Nanobody design against a Helicobacter acylphosphatase

The nanobody covers a surface of acylphosphatase, from an unclassified Helicobacter, where a helix lies beside an exposed β-strand. The helix offers polar and charged side chains, the strand offers backbone hydrogen bonds, and a hydrophobic patch lies between them. All structures and effects described here come from a structural model and remain unverified predictions.

Target sequence: MTKTIKITITGKVQGVGYRKFSKANADTLGITGTSKNLADGSVEIYAQGEQAPLDTFLDLLKTGPQRANVNDLKCEAIAGKHFSHFEILE

Starting nanobody: QVQLQESGGGLVQTGGSLRLSCKASGRSISSYIVAWSRQAPGKQREFVASIGDGGRITYYSGSVKGRFTVSRDNAKETVYLQMNDLKPEDSAVYYCAATRRPGAWSRLELYDYWGRGTQVTVSS

Structure prediction before any mutation:
């Protein structure tokens, strides 16, 4: 069953390749959605896919790319959005 | 062998707040992902929230949207669920559960240890 989650990641997560890391892993896992830097320094990700791939994706996002330092990761299940692919938003 | 005991349930009016506690014994909870679930009479068990072993990852169901906060205090071997702006539809028996399995988060079937539950009743 396809689910959509909103993920907010804080820490040293902008300017460290985090969004590129998220897209590469999402594409490998068959996850669609978006990844966006927010003005407060956090990264916002919408991720849509099957539950097991989404859980794997969350574990990868907890680690992040080598240059990142993830402080917190908050997930919320949401409804009603559709994504055809995973894209990085500017 | 970890044993879980919930507490803090009770009767509260609509709009009120409660804080539930999930106290672990037997083994340290610090390496476990902990989830809160709930079950109302005649309904299926529902995922509410979960928190990772380091407390850095939290996951919430859409039904509790910004009203509930999960947290942990590993020194006290306790995980908390702060419930604000309670509604009658939040009335249920609340259970905590724990697992070391990576990727569990909202998948209640992956949780190995379960508490006995605590009743929350929200009146109009």

Residues are numbered sequentially along each chain, not by an antibody convention. At the start, binder R56, T58 and Y60, in and just beyond CDR2, pair their backbone with target L73, C75 and A77. Binder Y59 rests against target I5, L58 and C75. From CDR3, binder G103, W105, S106 and R107 meet the target helix between Q51 and D59. Every mutation is in the binder, and each round starts from, and is compared with, the best design so far.

Round 1. I57A with R107H is predicted to improve binding. In CDR2, the smaller A57 still touches target K62 but gives up target L73, which binder W105 now reaches. In CDR3, H107 trades the salt bridge to target D55 and the contact with target A52 for hydrogen bonds to target Q51 and D55. Either change could explain the gain, and both are carried forward.

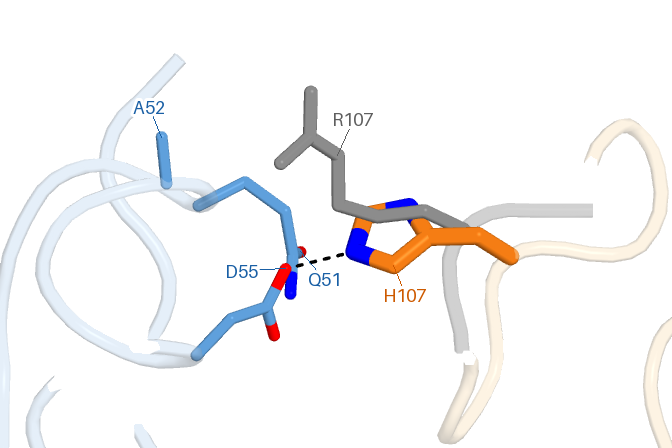
R107H beside target Q51, A52 and D55, with the old side chain gray, the new one orange and target residues blue. These views use one predicted model apiece and draw its polar contacts as dashes; the discussion ignores those that don't recur across predictions.

Round 2. G55K with H107R is predicted to strengthen binding greatly. The restored R107 lies against target Q51 and renews the salt bridge with target D55, a pairing better suited to arginine than to the mostly neutral histidine. Neither glycine nor lysine at CDR2 position 55 makes a lasting target contact, so the lysine's share is unclear. The best design so far now carries K55, A57 and R107.

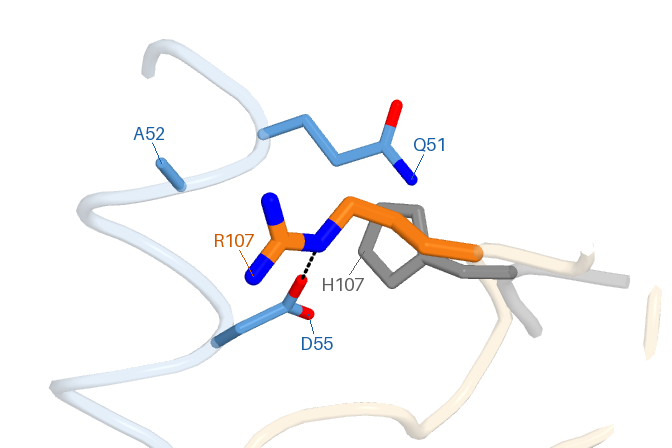
H107R with target Q51, A52 and D55.

Round 3. T58E with Y59Q is predicted to impair binding severely, and is dropped. Binder T58 pairs with the backbone of target L73 and C75, while Y59 covers target L58 and C75. The variant cannot be placed reliably on the target, but a flexible, polar glutamine is plausibly a poor substitute for a ring on this hydrophobic patch.

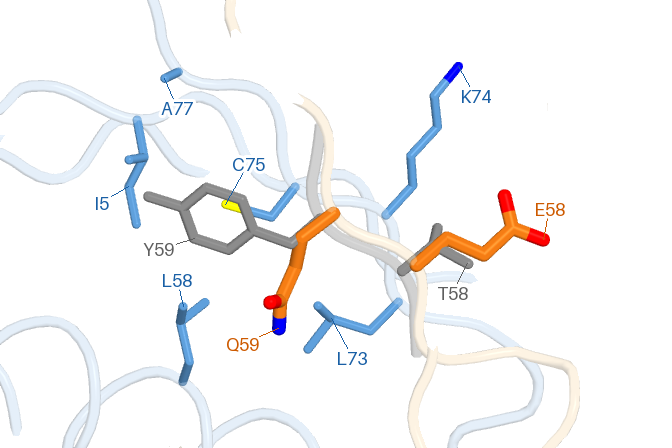
Y59Q and T58E, overlaid on the earlier design's pose, near target L58, L73 and C75.

Round 4. Y59R and S106I together are predicted to weaken binding sharply, and neither is kept. Arginine replaces the ring over target L58 and C75 with a charged chain, and isoleucine adds hydrophobic bulk where serine grazes the polar target Q51. With no dependable model of the complex, the two effects cannot be separated.

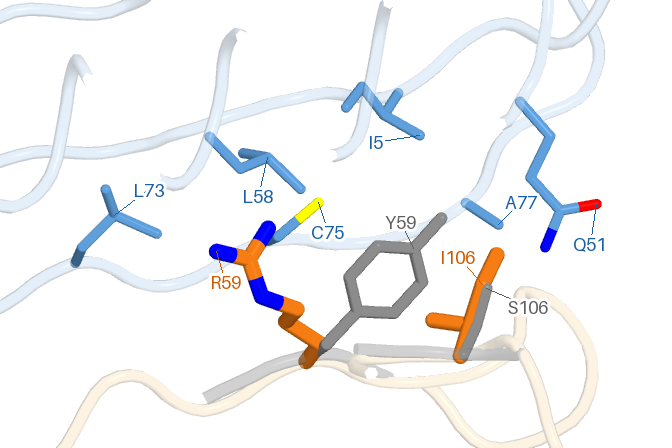
Y59R and S106I, overlaid on the earlier design's pose, near target Q51, L58 and C75.

Round 5. The pair R56S and Y59E is predicted to impair binding badly and is discarded. Binder R56 leans on target D72 and bonds to the backbone of target L73. Serine could keep that bond but lacks the reach and charge, while glutamate would bring an acid to the hydrophobic patch. How this variant would sit is uncertain.

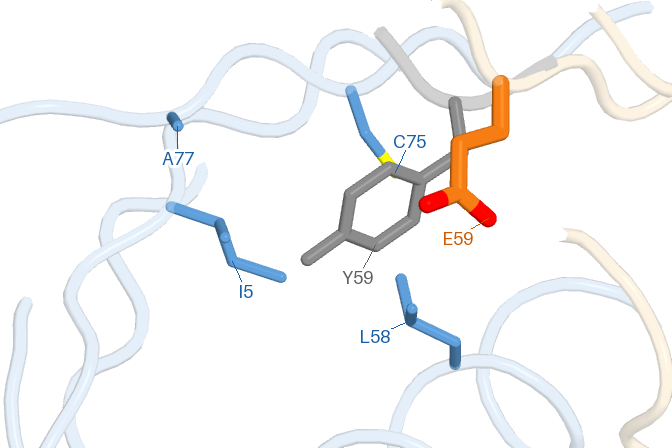
Y59E with target I5, L58, C75 and A77.

Round 6. Y59R, now with R107T, is predicted to weaken binding greatly, leaving the best design so far unchanged. The tyrosine over target L58 and C75 is gone, and a short, neutral threonine cannot form the salt bridge with target D55. No trustworthy binding arrangement emerges.

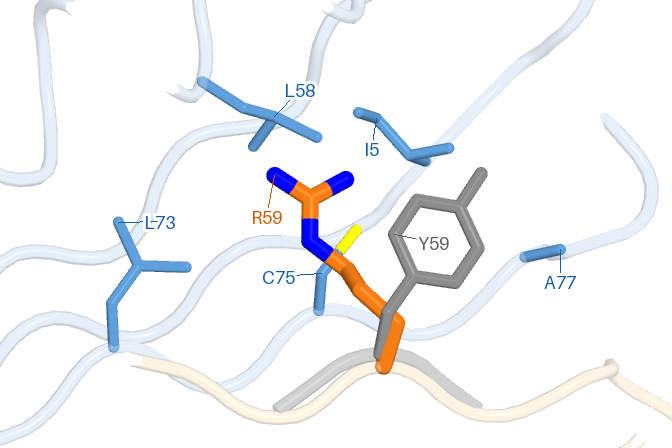
Y59R, overlaid on the earlier design's pose, near target L58, L73 and C75.

Round 7. Combining Y59L, A104D and S106E is predicted to impair binding heavily, so all three are set aside. Leucine is hydrophobic but lacks tyrosine's flat face. Binder A104 and S106 only brush target D55 and Q51, and acids there may be repelled by the acidic helix, although the complex is too uncertain to show this.

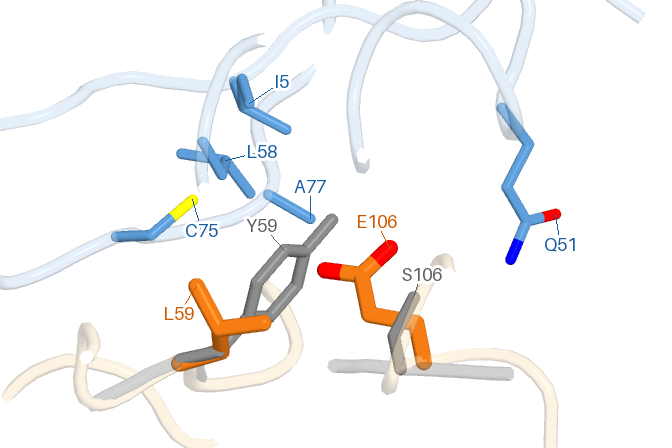
Y59L and S106E, overlaid on the earlier design's pose, near target Q51, L58 and C75.

Round 8. W105Y with R107Y is predicted to weaken binding markedly and is not retained. Binder W105 spreads across target D55, L58, K62 and L73 and hydrogen-bonds to target D59. A smaller ring probably cannot do both jobs as well, and Y107 has no charge to offer target D55. The variant finds no convincing position.

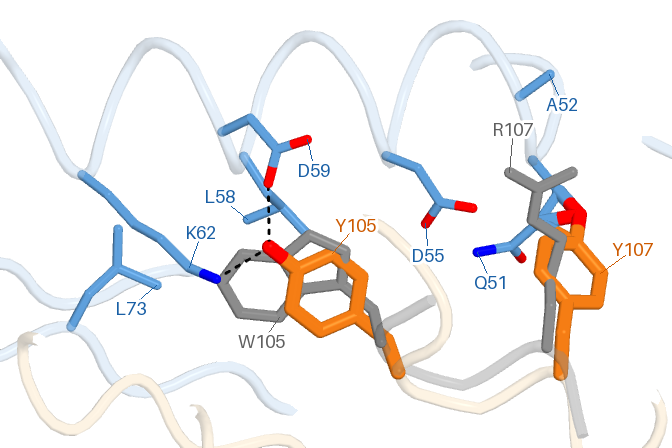
W105Y and R107Y with target Q51, D55, L58, D59, K62 and L73.

Round 9. T58I with A104T is predicted to impair binding greatly, and both are dropped. Binder I58 preserves the backbone bonds to target L73 and C75, and T104, like the alanine, just skims target D55. Binder A57 loses touch with target K62, but so small a change hardly explains the result.

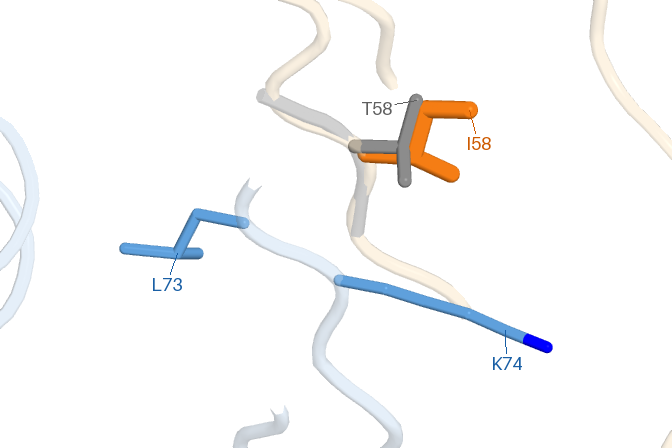
T58I beside target L73 and K74.

Round 10. A57I, W105Y and R107F are together predicted to weaken binding severely and go no further. Isoleucine restores the starting residue beside target K62. The CDR3 mutations again remove the tryptophan's broad footprint and the charge facing target D55, which seems the likelier cause, though the variant has no reliable placement.

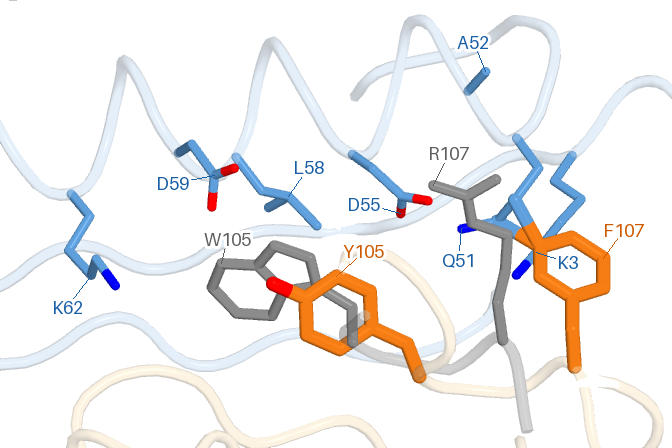
W105Y and R107F with target Q51, D55, L58, D59 and K62.

Round 11. A57S with T58D is predicted to impair binding sharply and is discarded. Binder S57 adds a hydrogen bond to target K62, D58 keeps the strand pairing, and R107 gains contact with target D55, so the contacts do not account for the loss. Together with round 9, this hints that threonine's own side chain matters, perhaps because it is both polar and strand-favoring.

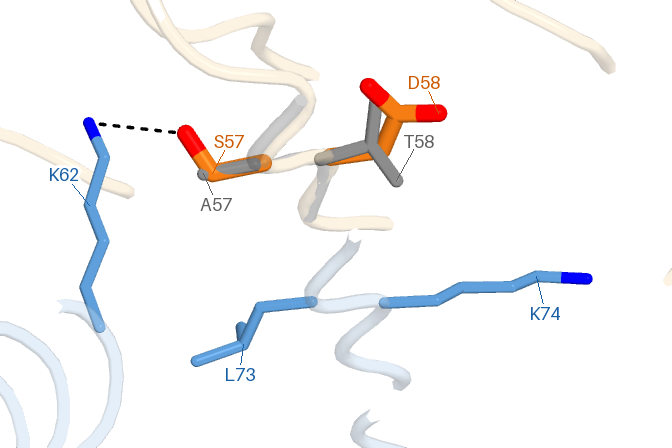
T58D and A57S with target K62, L73 and K74.

Round 12. The combination R56I, Y59M and W105T is predicted to weaken binding greatly and is left behind. It removes the arginine beside target D72 and both aromatic residues that cover target L58. Methionine and threonine probably fill that space poorly, but the model cannot settle on a complex.

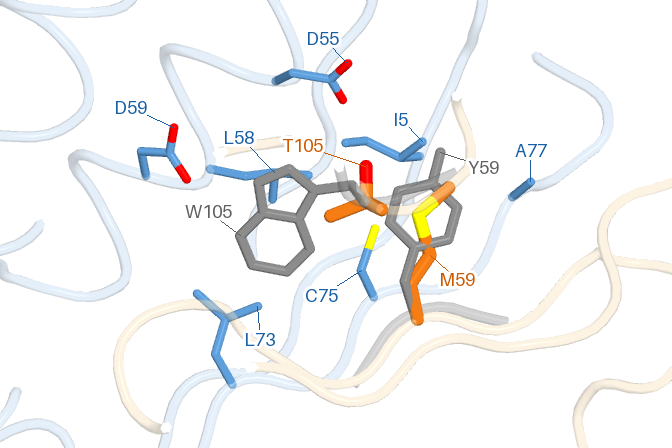
W105T and Y59M, overlaid on the earlier design's pose, near target D55, L58, D59 and C75.

Round 13. K55G with R100N is predicted to impair binding substantially, so K55 and R100 stay. Neither position holds a lasting target contact before or after, and binder D53 even gains a salt bridge with target K62. The contacts offer no explanation, though altered loop flexibility or reduced positive charge might contribute.

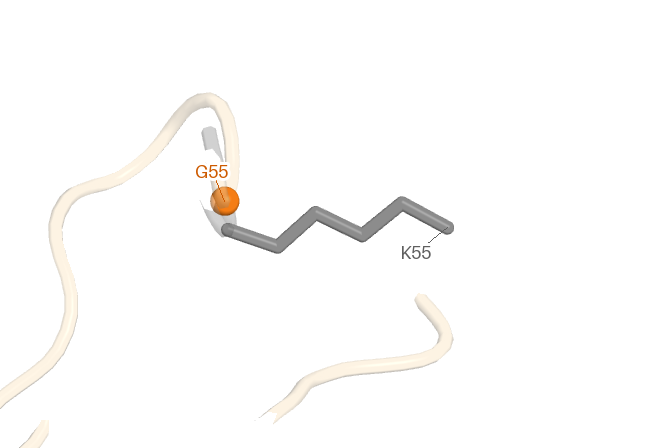
K55G, with no target residue near enough to be drawn.

Round 14. R56Y with P102R is predicted to weaken binding severely, and neither is adopted. Tyrosine removes the positive charge beside target D72. Binder P102 makes only glancing contact with target D59, but its rigid ring may help shape CDR3. Both ideas are tentative because the variant's position is unresolved.

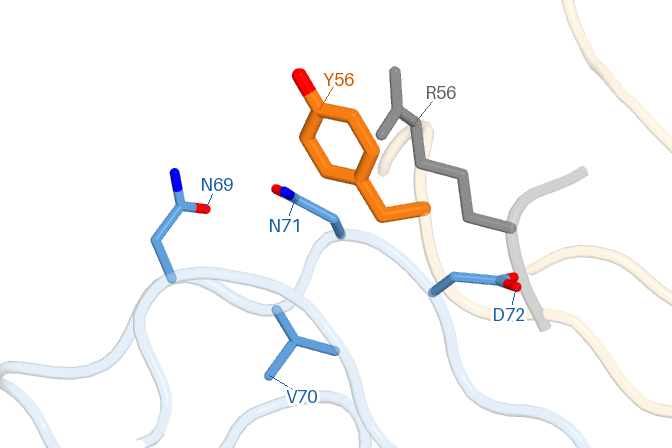
R56Y with target N69, V70, N71 and D72.

Round 15. I33K, G52S and R100Q are together predicted to improve binding. Binder S52 touches target K62, which the glycine does not. Binder D53 gains a salt bridge and a backbone hydrogen bond to the same lysine, and A57 reaches target L73. Position 33 in CDR1 and position 100 in CDR3 remain without steady contacts. A closer CDR2 fit is a plausible cause, though no single mutation can be credited. All three join the best design so far.

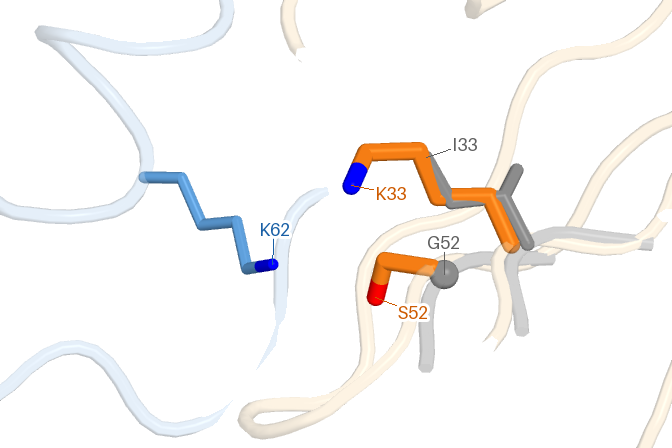
G52S and I33K with target K62.

Round 16. K55R, Y59S and P102E are predicted to impair binding heavily and are dropped. Binder K55, which by now touches target V70, gives way to an arginine lying against target K62, and binder D53 loses its bonds to that lysine. The small S59 keeps target C75 but loses target L58. Binder E102 puts a negative charge near target D59, and W105 loses its bond to the backbone of target D55. Any of these could contribute.

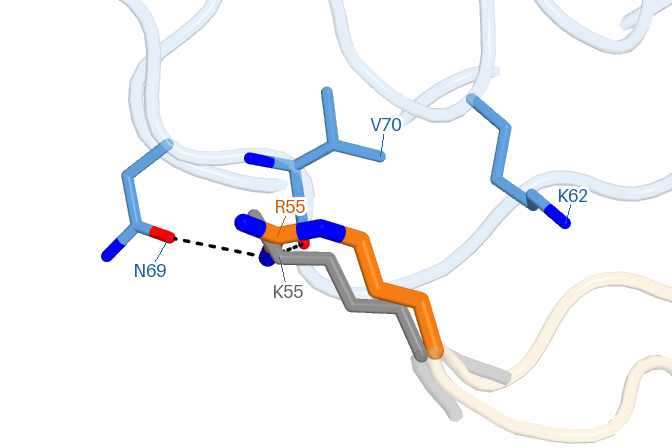
K55R with target K62, N69 and V70.

Round 17. Making R56T, W105L and S106T is predicted to weaken binding greatly, and none is kept. Threonine cannot reproduce the salt bridge that binder R56 now forms with target D72, and leucine lacks the ring NH with which tryptophan bonds to the helix. T106 retains a hydroxyl, but the complex is too uncertain to tell whether serine's hydrogen bond to target Q51 survives.

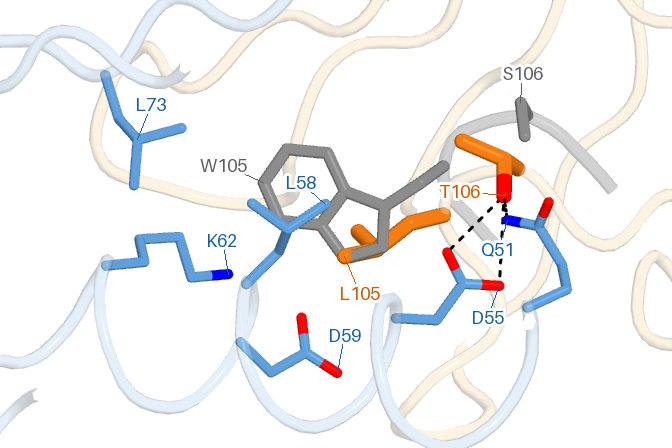
W105L and S106T with target Q51, D55, L58, D59, K62 and L73.

Round 18. Y59R, W105F and R107Q are predicted to impair binding strongly and are not carried forward. Binder R59 still touches target L58 and C75 and forms a salt bridge with target D55, to which Q107 and S106 now hydrogen-bond. However, F105 loses the tryptophan's hydrogen bonds and its contact with target L73. Binder Y60 and G103 also lose their backbone bonds to target A77 and D59, respectively. The new polar contacts apparently cannot offset these losses.

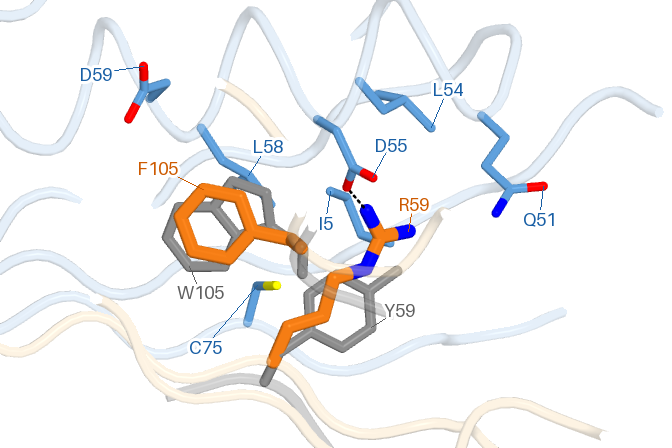
W105F and Y59R with target Q51, D55, L58, D59 and C75.

Round 19. S52E, D53W and R107H are predicted to weaken binding sharply and are set aside. Binder E52 forms a salt bridge with target K62 but sits near the like charge of target D59. W53 forfeits the aspartate's bonds to target K62, and A57 loses target L73. H107 touches only target Q51, without the salt bridge or the hydrogen bonds seen in round 1. One charge pair gained seems poor compensation.

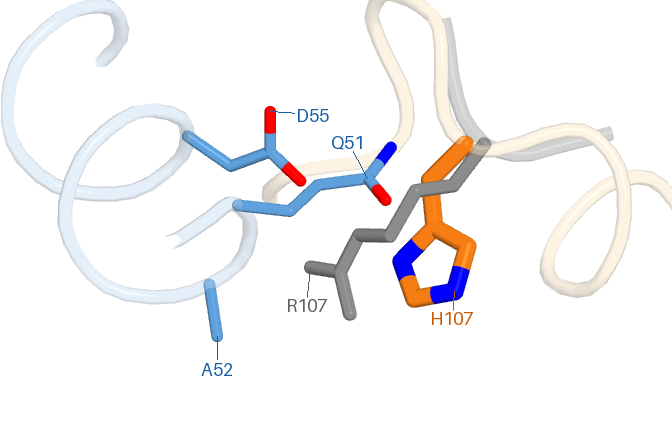
R107H with target Q51, A52 and D55.

The best design overall comes from round 15. It differs from the start by I33K, G52S, G55K, I57A and R100Q, has a confidently modelled interface, and is predicted to bind much more strongly.

Final nanobody: QVQLQESGGGLVQTGGSLRLSCKASGRSISSYKVAWSRQAPGKQREFVASISDGKRATYYSGSVKGRFTVSRDNAKETVYLQMNDLKPEDSAVYYCAATQRPGAWSRLELYDYWGRGTQVTVSS

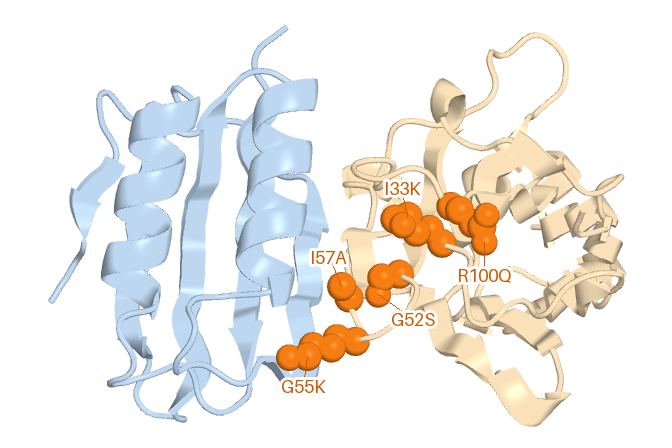
The whole final complex, with the target pale blue, the binder pale orange and side chains that differ from the start as orange spheres.

The predictions favor a binder that pairs its backbone with the target strand through positions 56, 58 and 60, with threonine at 58, and covers target L58 with aromatic side chains. Binder Y59 also meets target C75, while W105 combines a broad ring with hydrogen bonding to the helix. Every variant replacing T58, Y59 or W105 is predicted to bind much more weakly, although each carries other mutations too.

Around this core, the predictions favor complementary charges: binder R107 for target D55, R56 for target D72 and D53 for target K62. Small residues at binder 52 and 57 fit beside target K62, S106 suits target Q51, and K55 lies against target V70. The models argue against shrinking the aromatic residues, placing acids near target D55 or D59, and assuming that an added hydrogen bond or salt bridge is an improvement in itself.